Mutating a minibinder against an Escherichia DUF3168 domain-containing protein

The starting design is a 78-residue minibinder that rests mainly its first and fourth helices against the target, a DUF3168 domain-containing protein from Escherichia. All structures and binding effects here are model predictions, not experimental findings.

Target sequence: MKLISNVKKSIMTVLNSFEPLTQRQTIGTGVKSFQLVSTVYNLNRQCFSSMDMMGDFTFDFIVSNIPGTVPVDYDDVVEHVLSNYSNVFRTNNIGVLSIEFENTSDNHDKTMGDMNTLLFRINITAIEK

Starting design: HISEEELKKLKKEFFRVLDEVDTQEVLESISGEDFEKKVEELLEIANKMPPEVAPYYKTGISMLKVKYKKWQERAHHQ

Predicted starting complex, target first:
Amino acid sequence: MKLISNVKKSIMTVLNSFEPLTQRQTIGTGVKSFQLVSTVYNLNRQCFSSMDMMGDFTFDFIVSNIPGTVPVDYDDVVEHVLSNYSNVFRTNNIGVLSIEFENTSDNHDKTMGDMNTLLFRINITAIEK
Amino acid sequence: HISEEELKKLKKEFFRVLDEVDTQEVLESISGEDFEKKVEELLEIANKMPPEVAPYYKTGISMLKVKYKKWQERAHHQ
Repeated sequence: MKLISNVKKSIMTVLNSFEPLTQRQTIGTGVKSFQLVSTVYNLNRQCFSSMDMMGDFTFDFIVSNIPGTVPVDYDDVVEHVLSNYSNVFRTNNIGVLSIEFENTSDNHDKTMGDMNTLLFRINITAIEK
Repeated sequence: HISEEELKKLKKEFFRVLDEVDTQEVLESISGEDFEKKVEELLEIANKMPPEVAPYYKTGISMLKVKYKKWQERAHHQ
């Protein structure tokens, strides 16, 4: 049973392929990293007679921007994940039944600049195929 | 009561159908009629699932519908 680690690996793979992170930072928007700061999950068997698991996962991330560059647009991160998650999770043999986004930094720290401490949350319902 | 083998068969079939359409490229180009046929096929499979998991599969179909609308709107603006 490796559902937790494979889901975590898969979402990190999706985020780490985000174009501003992987491209030369001469264009203005610069992302240094996505840092996973919290994982909360609940696992259950899929039914009484199955050893296969499913789970609801909540991942909290911090976007670290490159100082002096244009801050990342949260909508671009969301669109990147929506466009790319299906192929990555499929490759890792994980069924994703839902993926939802919350911007938990709506109360973000104005004194630090929103771009350096943008906090966001991804909720994933995933299942062993 | 469903066996582990029957559940695996239903899961395999659900994700086979889902994977046929669940990419941005396909969702941007598929007709509404063909998309509805896929949704109906997925619902038929989900309705055979154990009650413990069937709602999750139905949520997955709702997520697919949301993505379809999003990618159709994007394609329409190009």

On helix 1, binder K8 and K11 form salt bridges with target D52, and binder D19 pairs with target R90. Between them, binder F15 lies against target G95, L97, I127 and K129. Helix 4 runs from target Q46 past L97 to L82, with a backbone hydrogen bond joining binder G60 to target L97. Each new design mutates the working design, meaning the best binder so far, and is compared with it.

What happens with D22→L in helix 1 and T59→E in helix 4? The modelled interaction gets much weaker, and the binder has no reliable placement. Leucine cannot replace the side-chain hydrogen bond to target S86, while glutamate puts a charge where threonine grazed target L97 and S98. Either could be responsible.

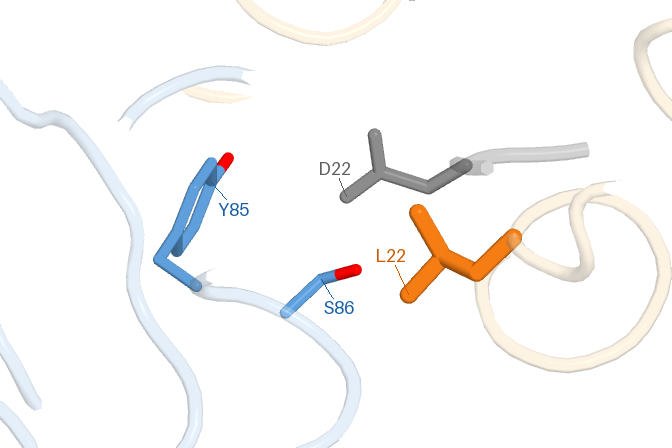
D22→L beside target Y85 and S86, with the old side chain gray, the new one orange and target residues blue. Each close-up shows one of several predicted models, with close polar atoms joined by dashes; the discussion ignores those that don't recur across predictions.

How do F14→M and F15→Y, neighbors in helix 1, fare? Predicted binding weakens sharply. Binder F14 only brushed target L97, whereas F15 sat within the patch around target I127. An added hydroxyl may suit that patch poorly, but the new pose is too uncertain to interpret.

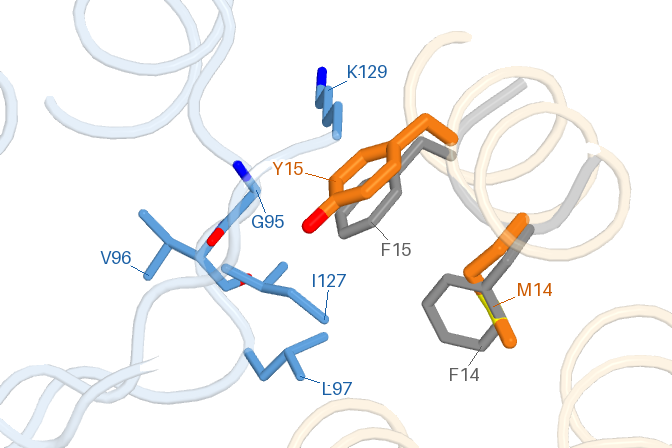
F14→M and F15→Y laid onto the earlier pose, near target G95, L97 and I127.

What about S3→N in the opening loop with D19→E in helix 1? The modelled interaction stays about the same. Binder N3 picks up only a glancing contact with target S49. The longer glutamate stays against target R90 but moves its salt bridge to target K129, plausibly an even trade.

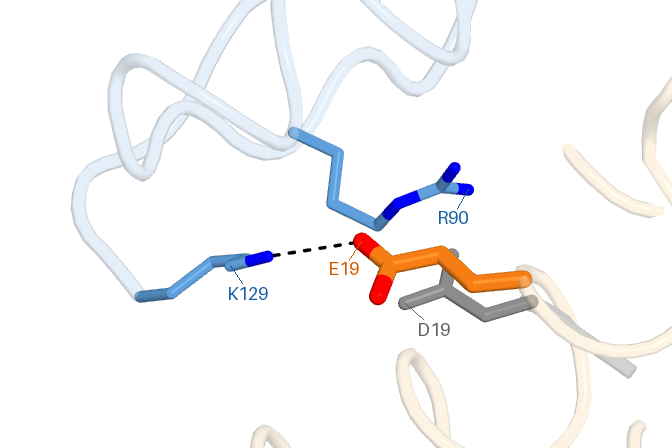
D19→E with target R90 and K129.

Does E4→N, early in helix 1, change anything? Predicted strength is essentially unchanged. Glutamate leaned on target S50, close to the like charge of target D52. Neutral asparagine removes that repulsion and hydrogen bonds to S50, with no evident net benefit.

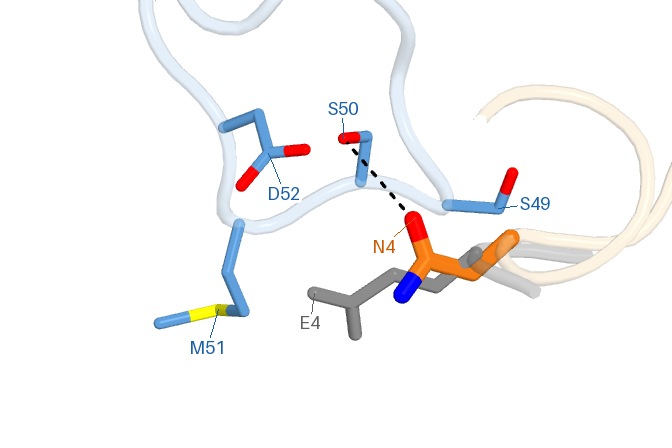
E4→N beside target S49, S50, M51 and D52.

What follows from L7→F and F15→I in helix 1? The modelled interaction gets weaker. Binder F7 reaches target Q46, C47 and F48 more fully than leucine did, but I15 keeps only target I127 and K129, losing G95 and L97. Binder I2 and K11 also lose hydrogen bonds. The branched isoleucine may cover this surface less well than a flat ring.

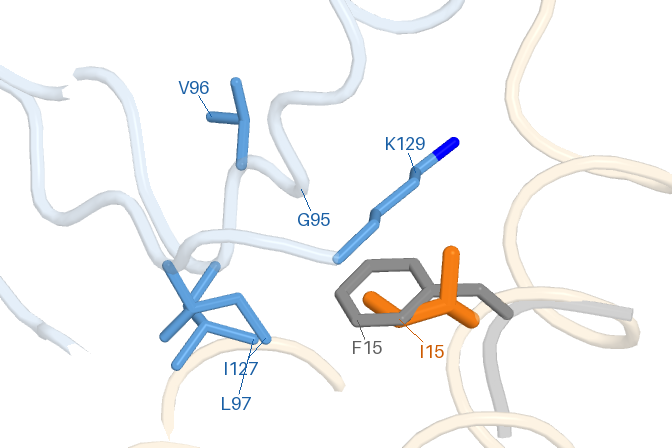
F15→I with target G95, L97, I127 and K129.

And L7→Q alone? Computed binding holds about level, so the starting design remains the working design. Glutamine turns a light touch into a hydrogen bond with the backbone of target Q46. Binder E4 gains backbone bonds nearby while I2 loses its own, so gains and losses may cancel.

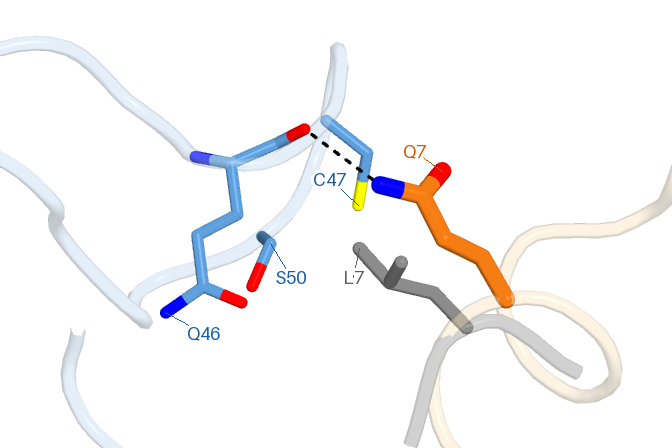
L7→Q near target Q46, C47 and S50.

What do G60→A and W71→F do in helix 4? The modelled interaction gets stronger, and both mutations enter the working design. Alanine keeps the backbone bond to target L97 and adds a methyl group against it; it also generally favors helices more than glycine does. The smaller ring at binder position 71 shifts from target E79 and L82 to S83. The two contributions cannot be separated.

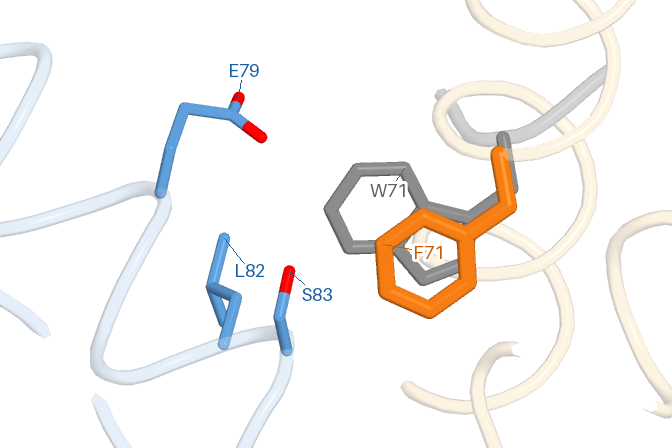
W71→F with target E79, L82 and S83.

How does the binder respond to E52→Q, in the loop before helix 4, and M63→H within that helix? Its predicted binding weakens. Glutamine largely loses the contact with target C47. Histidine stays on target S98 and bonds to the backbone of I99, but gives up methionine's packing on target Y85 and I99, perhaps a poor exchange.

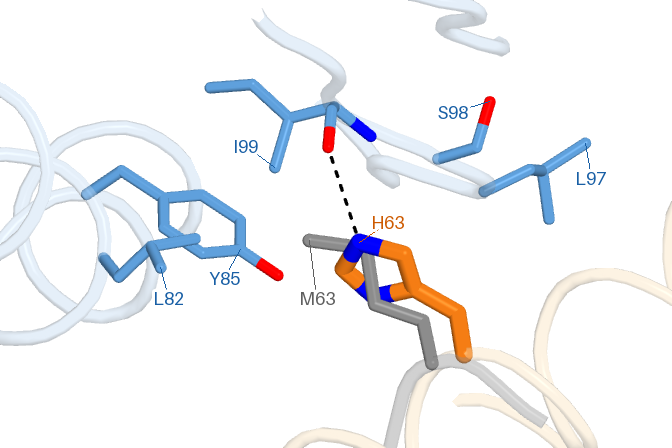
M63→H among target Y85, S98 and I99.

What comes of D19→G in helix 1 with R74→T in helix 4? The result is a far weaker modelled interaction. Glycine loses the packing on target R90 and the salt bridge to K129. Threonine loses arginine's salt bridge to target E79 and hydrogen bond to S83. Stripping charge pairs from both helices is a likely cause, and glycine may also loosen helix 1.

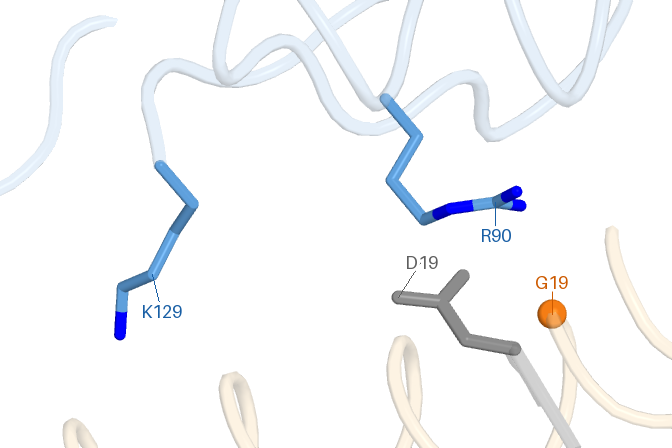
D19→G near target R90 and K129.

What is the effect of K67→M in helix 4? The modelled interaction strengthens, and the working design takes on M67. Lysine hydrogen bonded to target Y85 and S86, whereas methionine rests against Y85. This single mutation suggests that the aromatic ring prefers a nonpolar neighbor to a charged one. A new salt bridge between binder D22 and target R90 may help too.

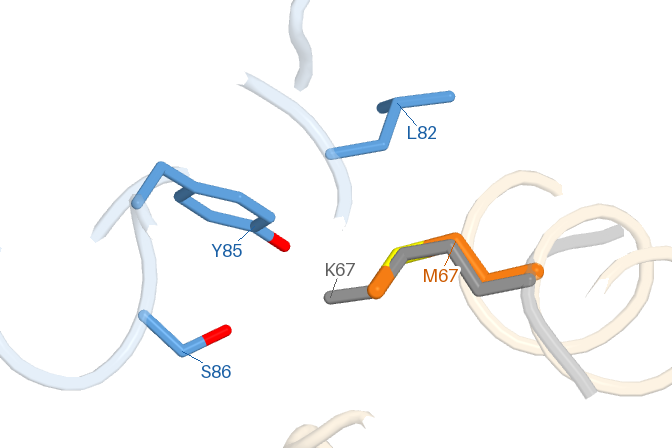
K67→M with target L82, Y85 and S86.

Does Y57→F in helix 4 matter? It makes little difference to predicted binding, and tyrosine stays. Without its hydroxyl, the ring still meets target L97 but no longer I127, so the hydroxyl seems dispensable in this design.

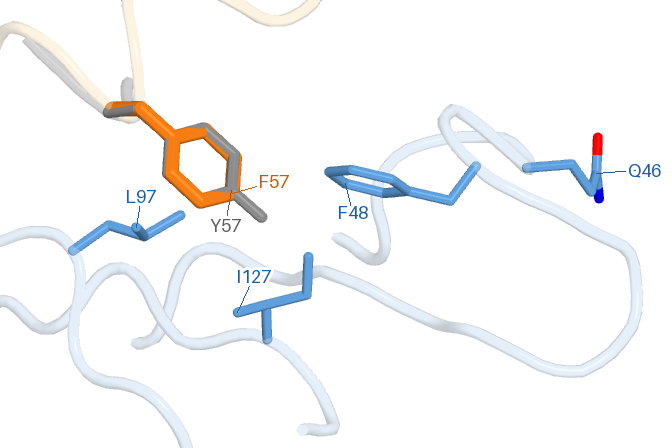
Y57→F among target Q46, F48, L97 and I127.

How about E52→D in the loop with R74→A in helix 4? The computed interaction weakens. The shorter aspartate hardly reaches target C47, and alanine gives up arginine's links to target E79 and S83. Lost reach at either position could explain this.

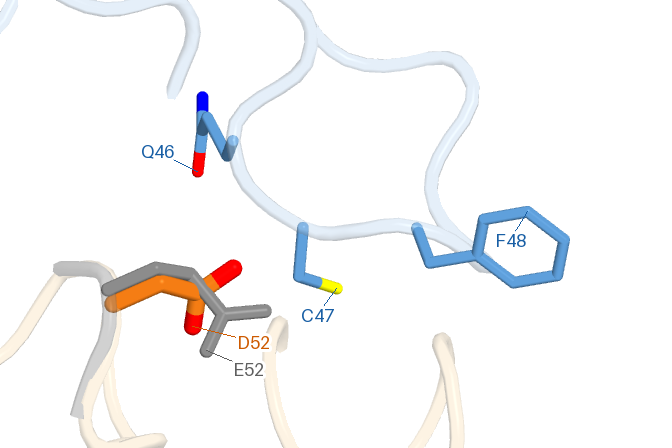
E52→D beside target Q46, C47 and F48.

What if F15→Y is paired with L18→M in helix 1? The modelled interaction becomes much weaker. Tyrosine keeps the ring's contacts and adds a hydrogen bond to the backbone of target V96, while methionine loses leucine's faint touch on that residue. These contacts do not explain so large a drop, though burying a hydroxyl could be costly.

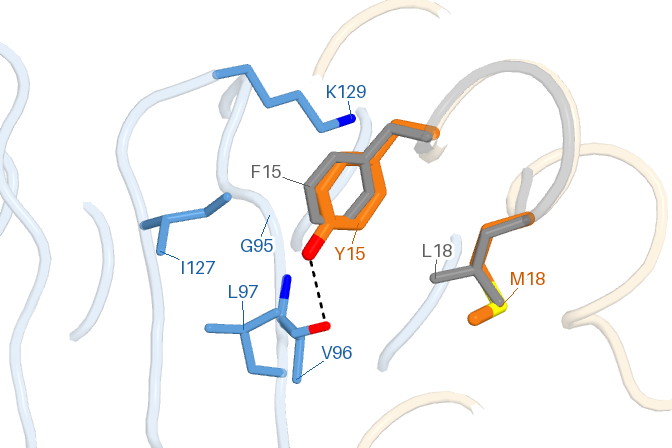
F15→Y and L18→M with target G95, V96, I127 and K129.

Where do Y56→K and M63→L in helix 4 lead? They give a stronger modelled interaction, and both join the working design. Lysine keeps tyrosine's contact with target M54 but not T125; leucine keeps target S98 but not Y85 or I99. These losses do not explain the gain, which may come from binder Y57 newly packing against and hydrogen bonding to target Q46.

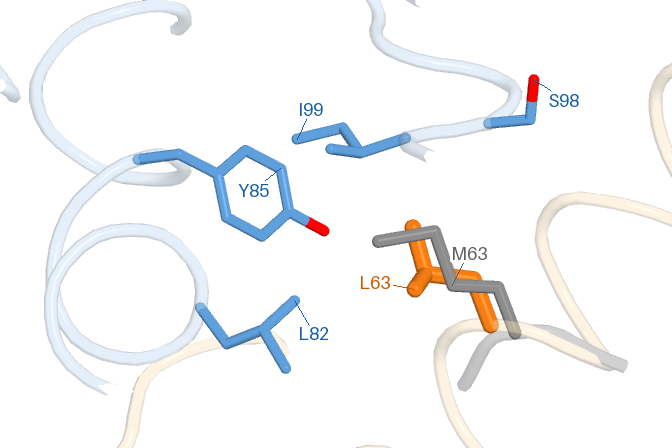
M63→L near target Y85, S98 and I99.

What does K11→L do in helix 1? Predicted binding gets weaker. Lysine paired with target D52, bonded to the backbone of E128 and lay along I127 and K129. Leucine meets target F48 instead, which apparently cannot make up for those links.

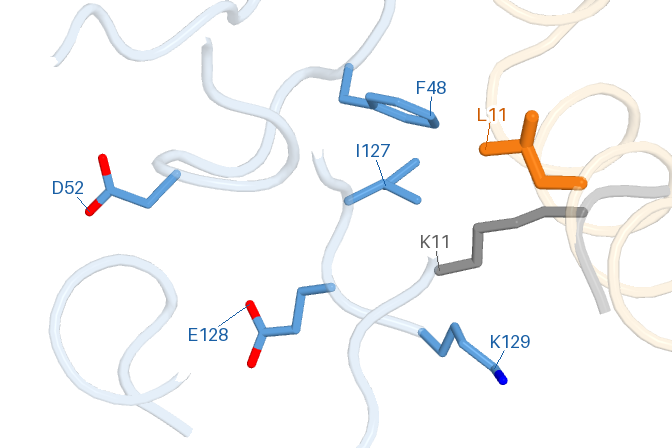
K11→L with target F48, D52, E128 and K129.

How does T23→I, in the loop after helix 1, fare with F71→M in helix 4? The modelled interaction weakens greatly, leaving no dependable pose. Threonine only skimmed target S86, N87 and R90, while phenylalanine sat on target L82 and S83. A disturbed loop or the missing ring could be to blame.

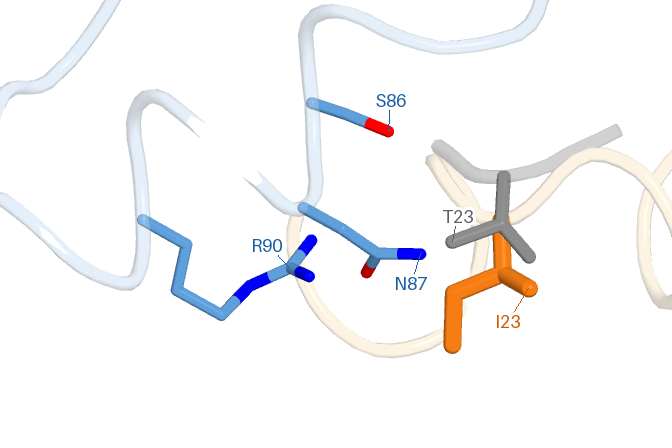
T23→I laid onto the earlier pose, beside target S86, N87 and R90.

What results from E4→R in helix 1 and L63→K in helix 4? Computed binding is far weaker. Lysine stays on target S98 and adds a salt bridge to E100, but arginine loses glutamate's packing and backbone bond at target M51. Binder D19 also loses contacts with target R90 and K129, suggesting that one new charge pair cannot offset disruption along helix 1.

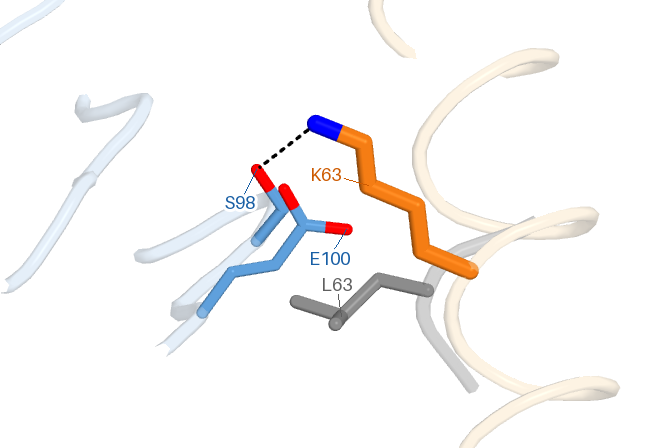
L63→K near target S98 and E100, with the old binder laid onto the new pose.

And K11→F in helix 1? The modelled interaction is weaker. The ring settles against target Q46 and replaces neither of lysine's polar links, to target D52 and E128. Together with the leucine design, this suggests that nonpolar bulk cannot stand in for a long, positive side chain here.

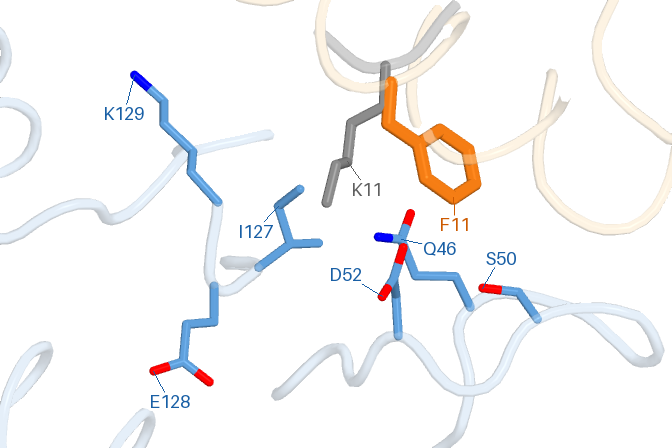
K11→F among target Q46, D52, E128 and K129.

What changes with D22→N at the end of helix 1? Predicted strength is about equal, and aspartate stays. Asparagine preserves the backbone hydrogen bond with target S86 but loses the packing there and the salt bridge to target R90, so that charge pair appears optional.

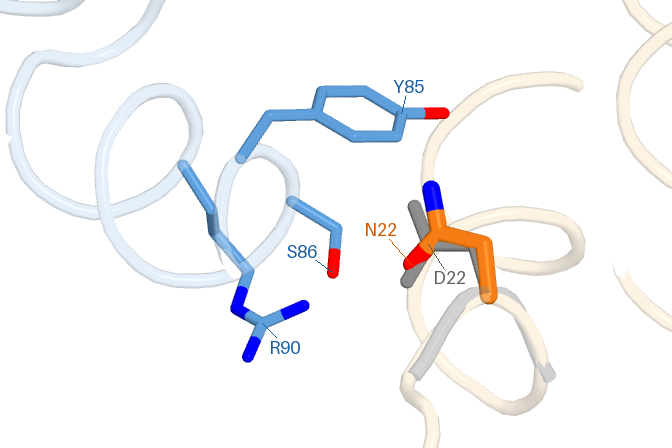
D22→N with target Y85, S86 and R90.

The best design overall carries Y56→K, G60→A, M63→L, K67→M and W71→F, all in helix 4. Its modelled interaction is far stronger than that of the starting design, and its interface is predicted with confidence.

Final design: HISEEELKKLKKEFFRVLDEVDTQEVLESISGEDFEKKVEELLEIANKMPPEVAPKYKTAISLLKVMYKKFQERAHHQ

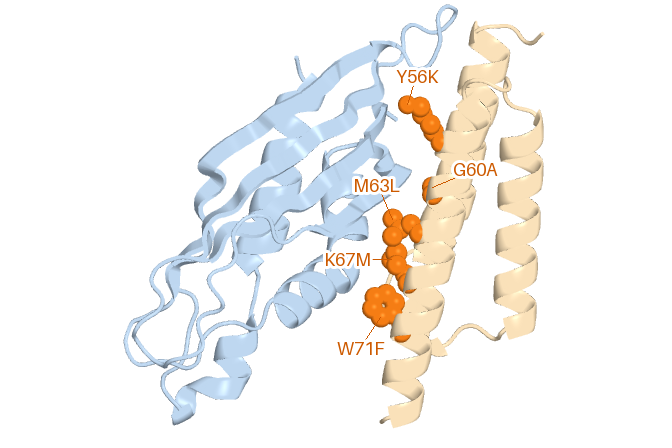
The final complex, with the target pale blue, the binder pale orange and side chains that differ from the start as orange spheres.

What does this target want from a binder? On helix 1, the predictions favor lysine at position 11, reaching target D52 and the E128 backbone, and phenylalanine at 15, against target G95, I127 and K129. They also favor an acidic residue at 19, near target R90 and K129. The evidence is clearest for binder position 11, since 15 and 19 change only in paired mutations.

On helix 4, the predictions favor nonpolar side chains: A60 against target L97 with its backbone bond intact, L63 against target S98, M67 against target Y85, and F71 against target L82 and S83. Only M67 has its benefit shown in isolation. Around them, the favored binder keeps E52 by target C47, K56 by target M54, an aromatic ring at 57 by target L97, and R74 by target S83.

The predictions argue against nonpolar replacements for binder K11. Less certainly, they disfavor tyrosine or isoleucine at 15, glycine at 19, histidine or lysine at 63, and short side chains at 74. An extra hydrogen bond or salt bridge is, by itself, a poor guide to stronger predicted binding.